User: What surface does this nanobody cover on its target, an HTH arsR-type domain-containing protein from Pseudomonadota?

Target: MTETHQPCCTELPEMSSEQLARLASLFRLLGDEGRLKLVMACIDAPQPVCCLSEISGMSQPLTSHHLRGLREARILKSSRRGKQVLYELDDHHIRHVVLDLASHVLEPCD

Starting nanobody: EVQLLESGGGEVQPGGSLRLSCAASGFTFSSYGISWYRQAPGKQREWVSYILRINLTFYAESVKGRFTISRDNAKNTLYLQMSSLRAEDTAVYYCAKPDSNPPDTDDYDGLFVWGQGTLVTVKP

Predicted complex (target, then binder):
Amino acid sequence: MTETHQPCCTELPEMSSEQLARLASLFRLLGDEGRLKLVMACIDAPQPVCCLSEISGMSQPLTSHHLRGLREARILKSSRRGKQVLYELDDHHIRHVVLDLASHVLEPCD
Amino acid sequence: EVQLLESGGGEVQPGGSLRLSCAASGFTFSSYGISWYRQAPGKQREWVSYILRINLTFYAESVKGRFTISRDNAKNTLYLQMSSLRAEDTAVYYCAKPDSNPPDTDDYDGLFVWGQGTLVTVKP
């Protein structure tokens, strides 16, 4: 009689309205094509601002603006390598969500 | 040991086509986004194209509609199909992969492992 854990189906977590609002806000941030391009460019490698500007087709000031917003939301994180500042995905969950949705969009339609 | 080997360069007339290959070894190819860069004589190296692990592609404006990046994960090979070639496309073409242990450097190039390059010459 040493088992004390509960079955997972009897106490399911509930999201508060505040938690749902935070989740919805995350999806709104990802719903901008410019920000989404930046996130996608960072999925497989850290990237400096100039490379992200080229990949996204946005100016460097606009790219930097979006990168700050993505970092403040903890979708991306920054790190320093020498004198360069790089951006990369902050969270494996975000990587998985973006990759899964991108793969879904890329599937052939019936 | 991570190695990248470009091939398929050569001389071509304006409007012609070439297909470049980049053979990769020493890492799990399917787990990385891979890029093409080029460097014309006397110019800085410039980004050309990028492909994610899920085959989503990005292109520099100067090559959009003329170049197609692709990958074959079973062969560990990256490709660049170039068409409608122009004189300004003359350059050494490099493939690049993010370095797993990049040095602490001031230079963006130090963040990647590079191949030795393959020369594309578009004749006048």

Reply: It covers a helical patch including Met40, Ala41, Glu54, Ile55 and Leu99, the loop from Asp44 to Pro48, and the strands and turn around Arg81. Both chains are numbered sequentially, without an antibody scheme. All structures and binding effects here are predictions, not experimental findings.

User: Binder CDR2 residue Arg53 forms a salt bridge with target Asp44, and binder Ile54 touches target Leu99. Would R53L+I54L mature affinity?

Reply: No, predicted affinity erodes sharply. No reliable pose emerges, so losing the salt bridge is only a possible cause.

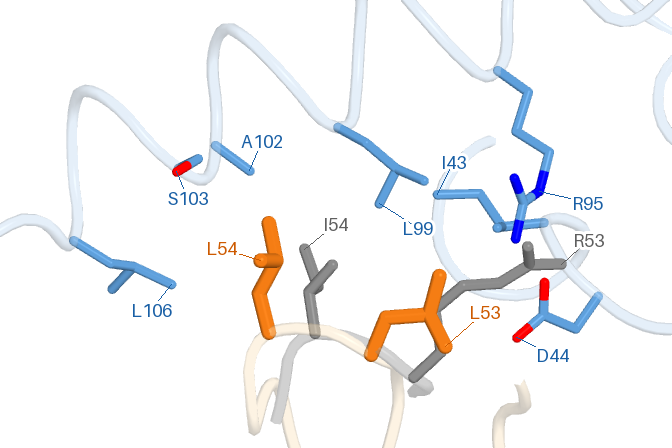
R53L+I54L is shown near target Asp44, Arg95 and Leu99, with old side chains gray, new ones orange and target residues blue. Dashes in these pictures mark polar contacts in a single prediction; the text follows the consensus of the predictions, so the two can differ.

User: Binder Leu52 and Leu56 rest on target Asp44 and Met40, respectively. After L52R+L56M, is binding more or less avid?

Reply: Far less avid, the predictions suggest. This candidate cannot be placed confidently, leaving no contacts to explain why.

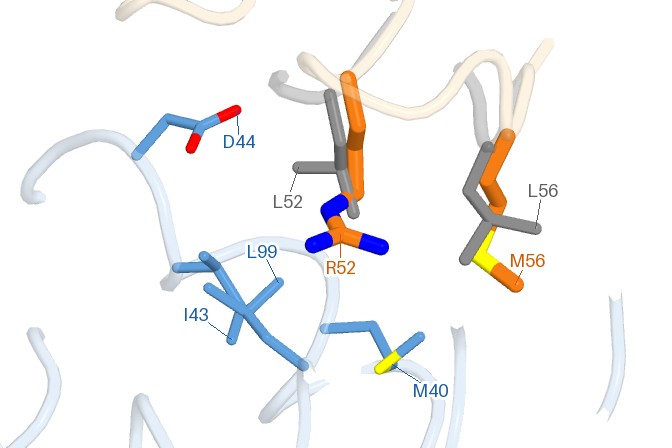
L52R+L56M is shown near target Met40, Ile43 and Asp44.

User: Binder Tyr108, in CDR3, lies against target Pro48. How does Y108R affect recognition?

Reply: Predicted recognition improves greatly, and this becomes the working design. The arginine contacts target Cys50 and Cys51 and forms a salt bridge with Glu54. Positive charge probably suits that acidic neighbor.

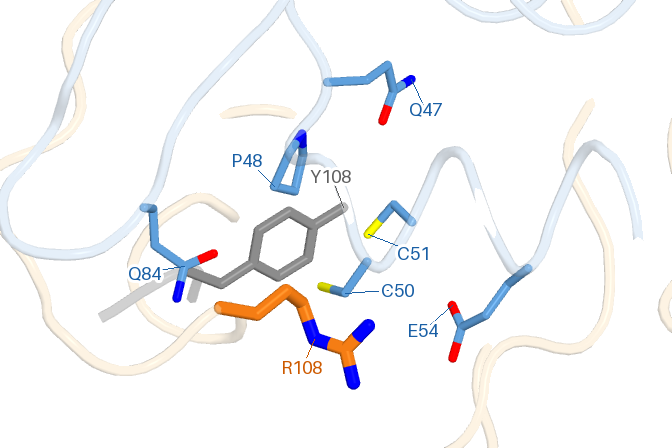
Y108R is shown near target Cys50, Cys51 and Glu54.

User: Binder Leu56 now touches target Met40 and Leu106, while binder Asp107 grazes target Gln84. Will L56K+D107Q strengthen engagement?

Reply: No, modelled engagement weakens. The lysine keeps target Met40 but loses Leu106. Charge may suit this nonpolar patch poorly, though neither replacement is isolated.

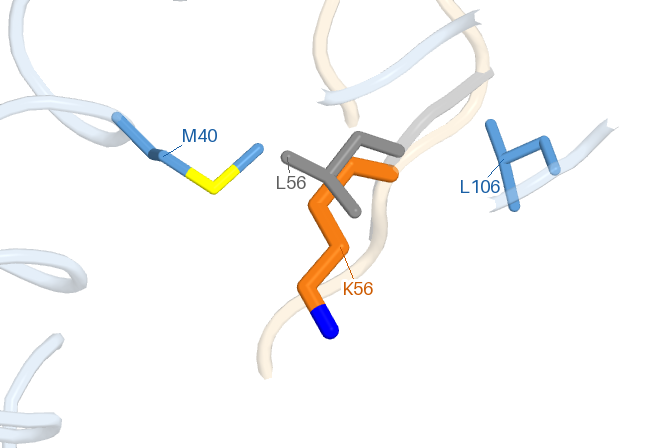
L56K is shown near target Met40 and Leu106.

User: Binder Leu52 sits against target Ile43 and Asp44. Label L52H as gain, loss or neutral for binding.

Reply: A large predicted loss. Histidine keeps both contacts, but binder Tyr50 trades target Ala41 and Gln47 for Asp44. The polar ring may disturb neighboring packing.

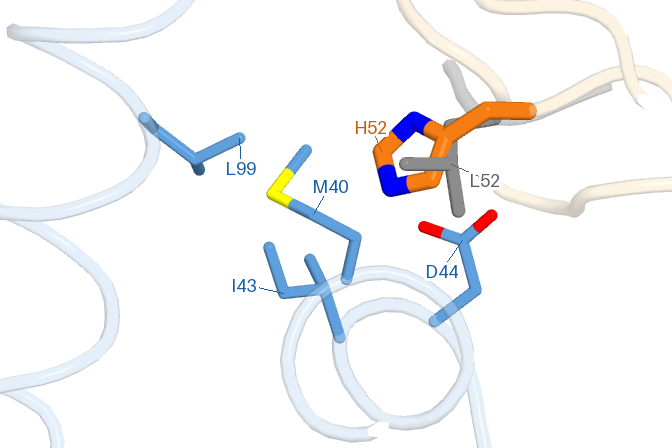
L52H is shown near target Ile43 and Asp44.

User: Would L52I+P98I mature affinity? It replaces that same leucine and binder Pro98, which touches target Ala45.

Reply: Yes, predicted affinity rises, and both replacements carry forward. Binder Ile52 keeps the leucine's contacts, Ile98 only skims the target loop, and binder Tyr50 gains a hydrogen bond to target Ala41's backbone. Isoleucine may fit CDR2 better, but either replacement could be responsible.

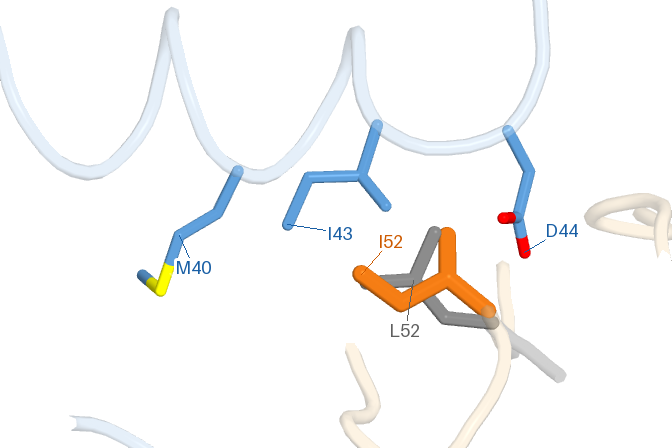
L52I is shown near target Met40, Ile43 and Asp44.

User: Binder Arg108 contacts target Cys50, Cys51 and Glu54. After R108Y, is binding more or less avid?

Reply: Less avid, as modelled. Tyrosine retains the cysteine contacts, so losing the positive charge near target Glu54 is the likely cost.

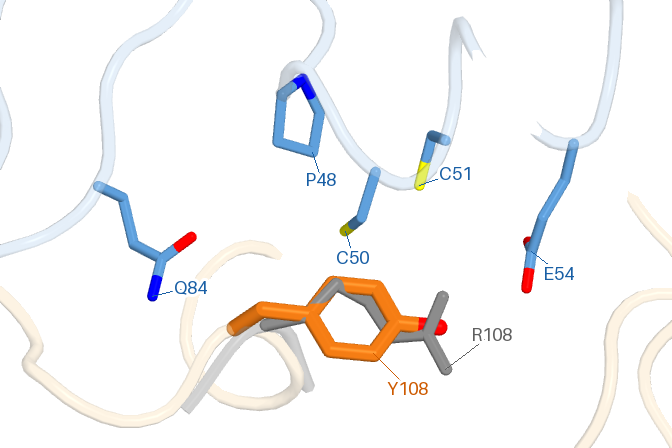
R108Y is shown near target Cys50, Cys51 and Glu54.

User: Binder Tyr50 hydrogen-bonds to target Ala41 and Gln47, and binder Phe58 covers target Met40 and Ile55. What does Y50W+F58H do to recognition?

Reply: Predicted recognition suffers badly. Tryptophan still packs but loses both hydrogen bonds, and histidine loses target Met40. Either loss could matter.

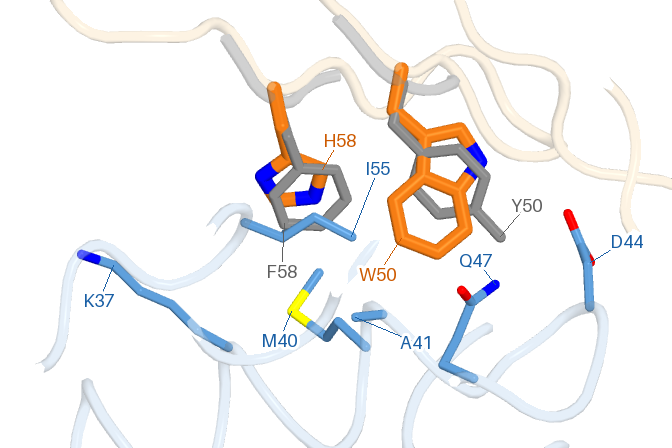
Y50W+F58H is shown near target Met40, Ala41, Gln47 and Ile55.

User: Binder Ile52 meets target Ile43 and Asp44, while binder Leu111 meets target Pro48, Gln84 and Leu86. Will I52T+L111F strengthen engagement?

Reply: No, computed engagement is much weaker. Threonine hardly reaches the target, phenylalanine loses target Leu86, and binder Tyr50 changes partners. Both sites may prefer aliphatic side chains.

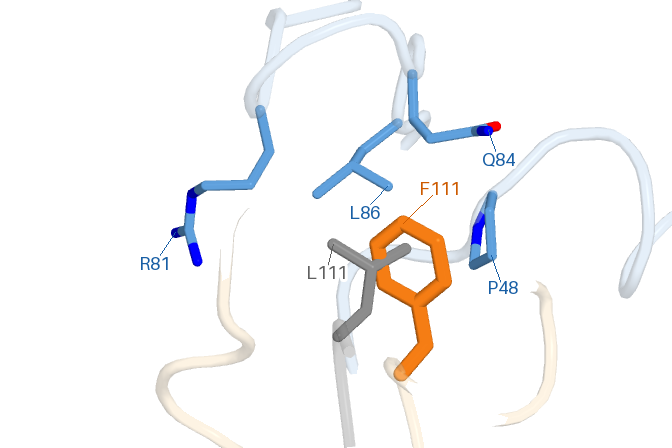
L111F is shown near target Pro48, Gln84 and Leu86.

User: Binder Ser31 and Tyr32, in CDR1, only brush target Asp44. Is S31T+Y32S a gain, a loss or neutral?

Reply: A predicted gain, and both join the working design. The new residues still only brush Asp44, while binder Leu56 swaps target Leu106 for Met40. These contacts offer no clear explanation.

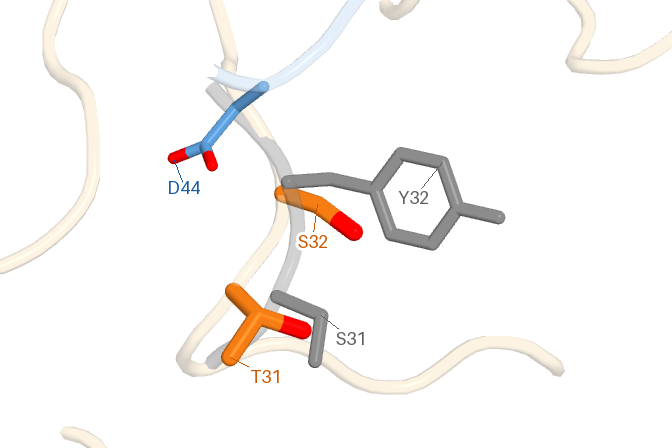
S31T+Y32S is shown near target Asp44.

User: Binder Arg108 still pairs with target Glu54. Would R108K count as affinity maturation?

Reply: No, predicted affinity stays flat, so arginine remains. Lysine touches target Cys50 and Cys51 without the salt bridge, suggesting that nearby positive charge is enough.

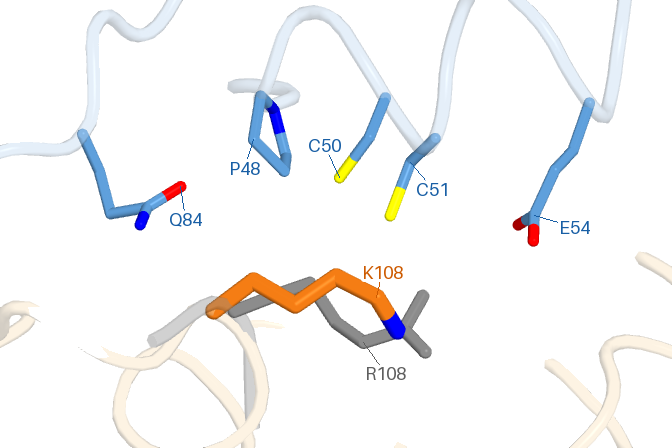
R108K is shown near target Cys50, Cys51 and Glu54.

User: Binder Pro103, in CDR3, grazes target Arg81. After P103D, is binding more or less avid?

Reply: Apparently neither: predicted binding is essentially unchanged, and proline stays. Aspartate also makes little contact, perhaps too little for its charge to help.

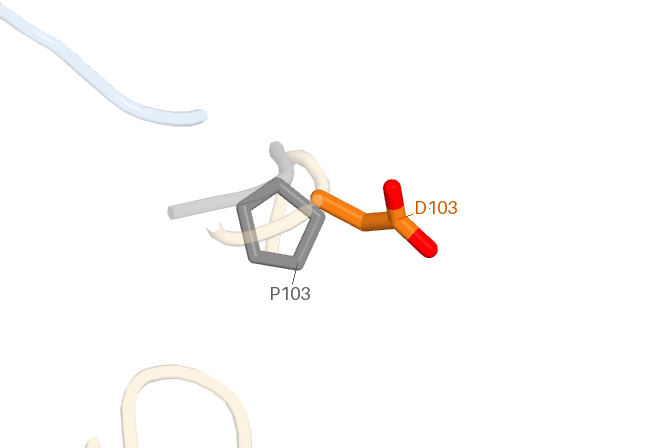
P103D is shown with no target residue close enough to draw.

User: Binder Asp106 touches target Lys83, and its backbone hydrogen-bonds to target Gln84. How does D106P affect recognition?

Reply: Modelled recognition looks the same, so aspartate stays. Proline instead contacts target Arg81, as do binder Pro102 and Pro103. The new contacts may offset those lost.

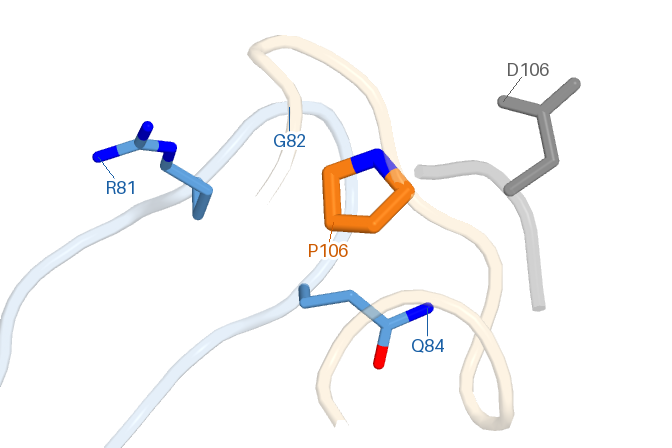
D106P is shown near target Arg81, Gly82 and Gln84, with the old binder overlaid on the new pose.

User: Binder Gly33 skims target Asp44, and binder Thr105 pairs backbone to backbone with target Arg81 and Lys83. Will G33F+T105S strengthen engagement?

Reply: No, predicted engagement weakens. Serine keeps those bonds, and phenylalanine reaches target Asp44, Ala45 and Gln47. However, binder Tyr50 loses its bond to target Gln47, possibly because the added ring crowds it.

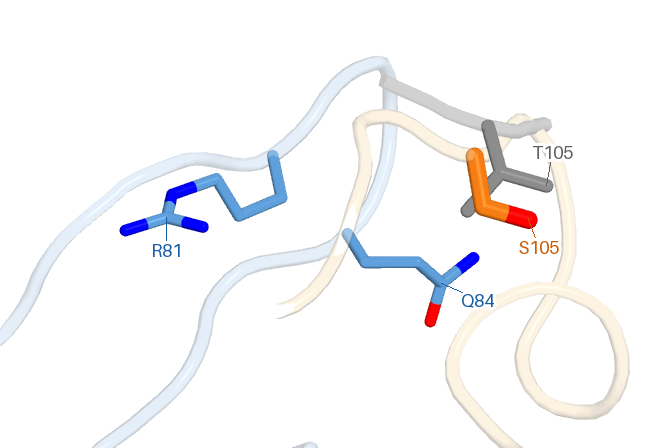
T105S is shown near target Arg81 and Gln84.

User: Binder Asp104 touches target Arg81 and hydrogen-bonds to target Gly82's backbone. Label D104Q as gain, loss or neutral.

Reply: Neutral in the predictions, and it is not adopted. Glutamine preserves both interactions, so the negative charge seems dispensable.

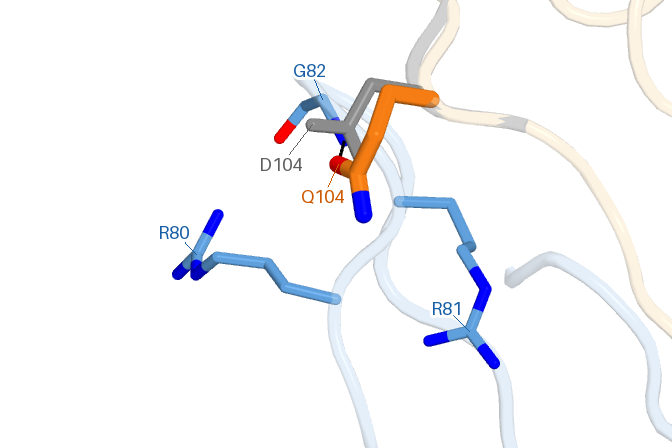
D104Q is shown near target Arg80, Arg81 and Gly82.

User: Binder Arg108 pairs with target Glu54, and binder Leu111 rests on target Pro48, Gln84 and Leu86. Would R108Y+L111Q mature affinity?

Reply: No, computed affinity erodes sharply. Tyrosine touches target Pro48 but loses the charge pair, while glutamine gives up target Pro48 and Leu86 and reaches Arg81. Lost nonpolar packing probably compounds the lost charge.

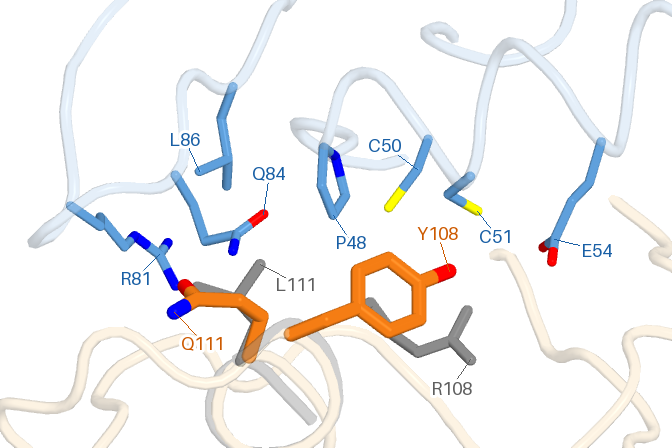
R108Y+L111Q is shown near target Pro48, Glu54, Arg81 and Leu86.

User: Binder Phe58 spans target Met40 and Ile55, and binder Pro102's backbone hydrogen-bonds to target Arg81. After F58V+P102D, is binding more or less avid?

Reply: Far less avid, by prediction. Valine misses target Met40, while binder Asp102 and Thr105 lose their bonds to target Arg81. Reduced packing, a shifted CDR3, or both may be responsible.

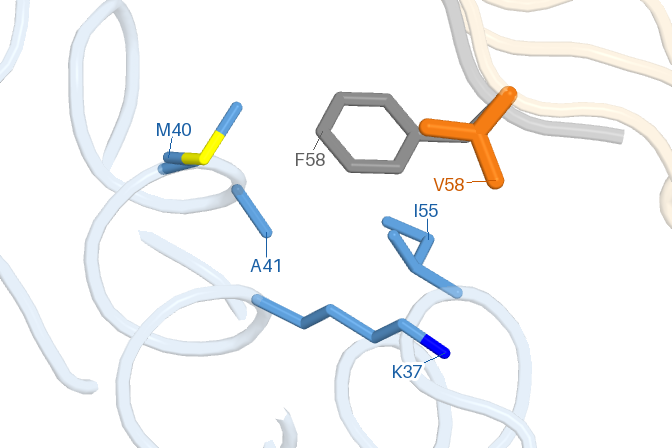
F58V is shown near target Met40 and Ile55.

User: Binder Arg53 touches target Ile43 and Leu99 and pairs with Asp44, while binder Arg108 pairs with target Glu54. What does R53L+R108Y do to recognition?

Reply: Predicted recognition suffers greatly. Leucine keeps a backbone hydrogen bond to target Asp44, and tyrosine keeps the cysteine contacts, but both salt bridges disappear. R108Y alone costs less in an earlier candidate, suggesting that binder Arg53 also matters.

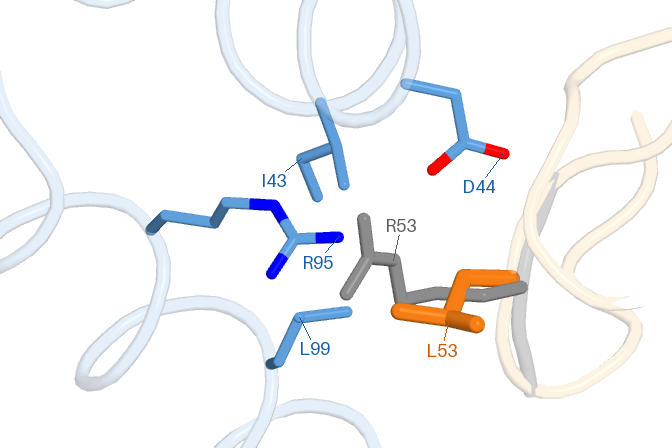
R53L is shown near target Ile43, Asp44, Arg95 and Leu99.

User: Which candidate ranks best overall?

Reply: The one carrying S31T+Y32S+L52I+P98I+Y108R, with a confidently modelled interface and far better predicted binding than the start.

Its sequence is: EVQLLESGGGEVQPGGSLRLSCAASGFTFSTSGISWYRQAPGKQREWVSYIIRINLTFYAESVKGRFTISRDNAKNTLYLQMSSLRAEDTAVYYCAKIDSNPPDTDDRDGLFVWGQGTLVTVKP

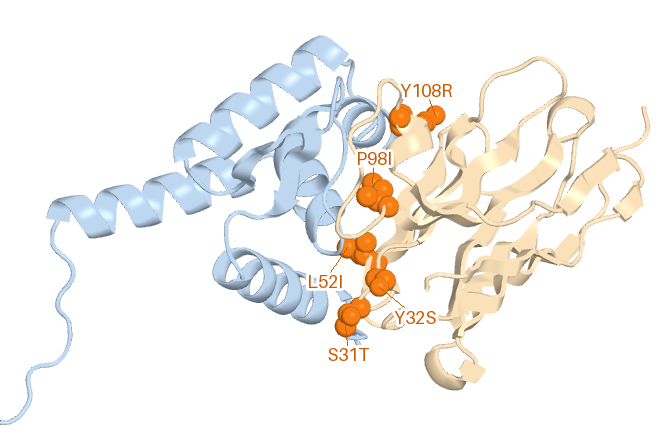
The final complex is shown with the target pale blue, the binder pale orange and side chains differing from the start as orange spheres.

User: What does this target want from a binder?

Reply: The predictions favor positive charge facing its acidic residues: arginine or lysine at binder position 108 near target Glu54, and probably arginine at binder position 53 against target Asp44.

On the binder, they also favor aliphatic residues at 52, 56 and 111, a hydrogen-bonding tyrosine at 50 and phenylalanine at 58, though most of that evidence comes from paired replacements. Binder residues 102 to 106 meet the target's turn largely through backbone bonds, and positions 103, 104 and 106 each tolerate the replacement tried.

The predictions argue against histidine at binder position 52 and tyrosine at 108. More tentatively, they disfavor bulk at 33 and polar side chains where the binder covers target Met40 or Leu86.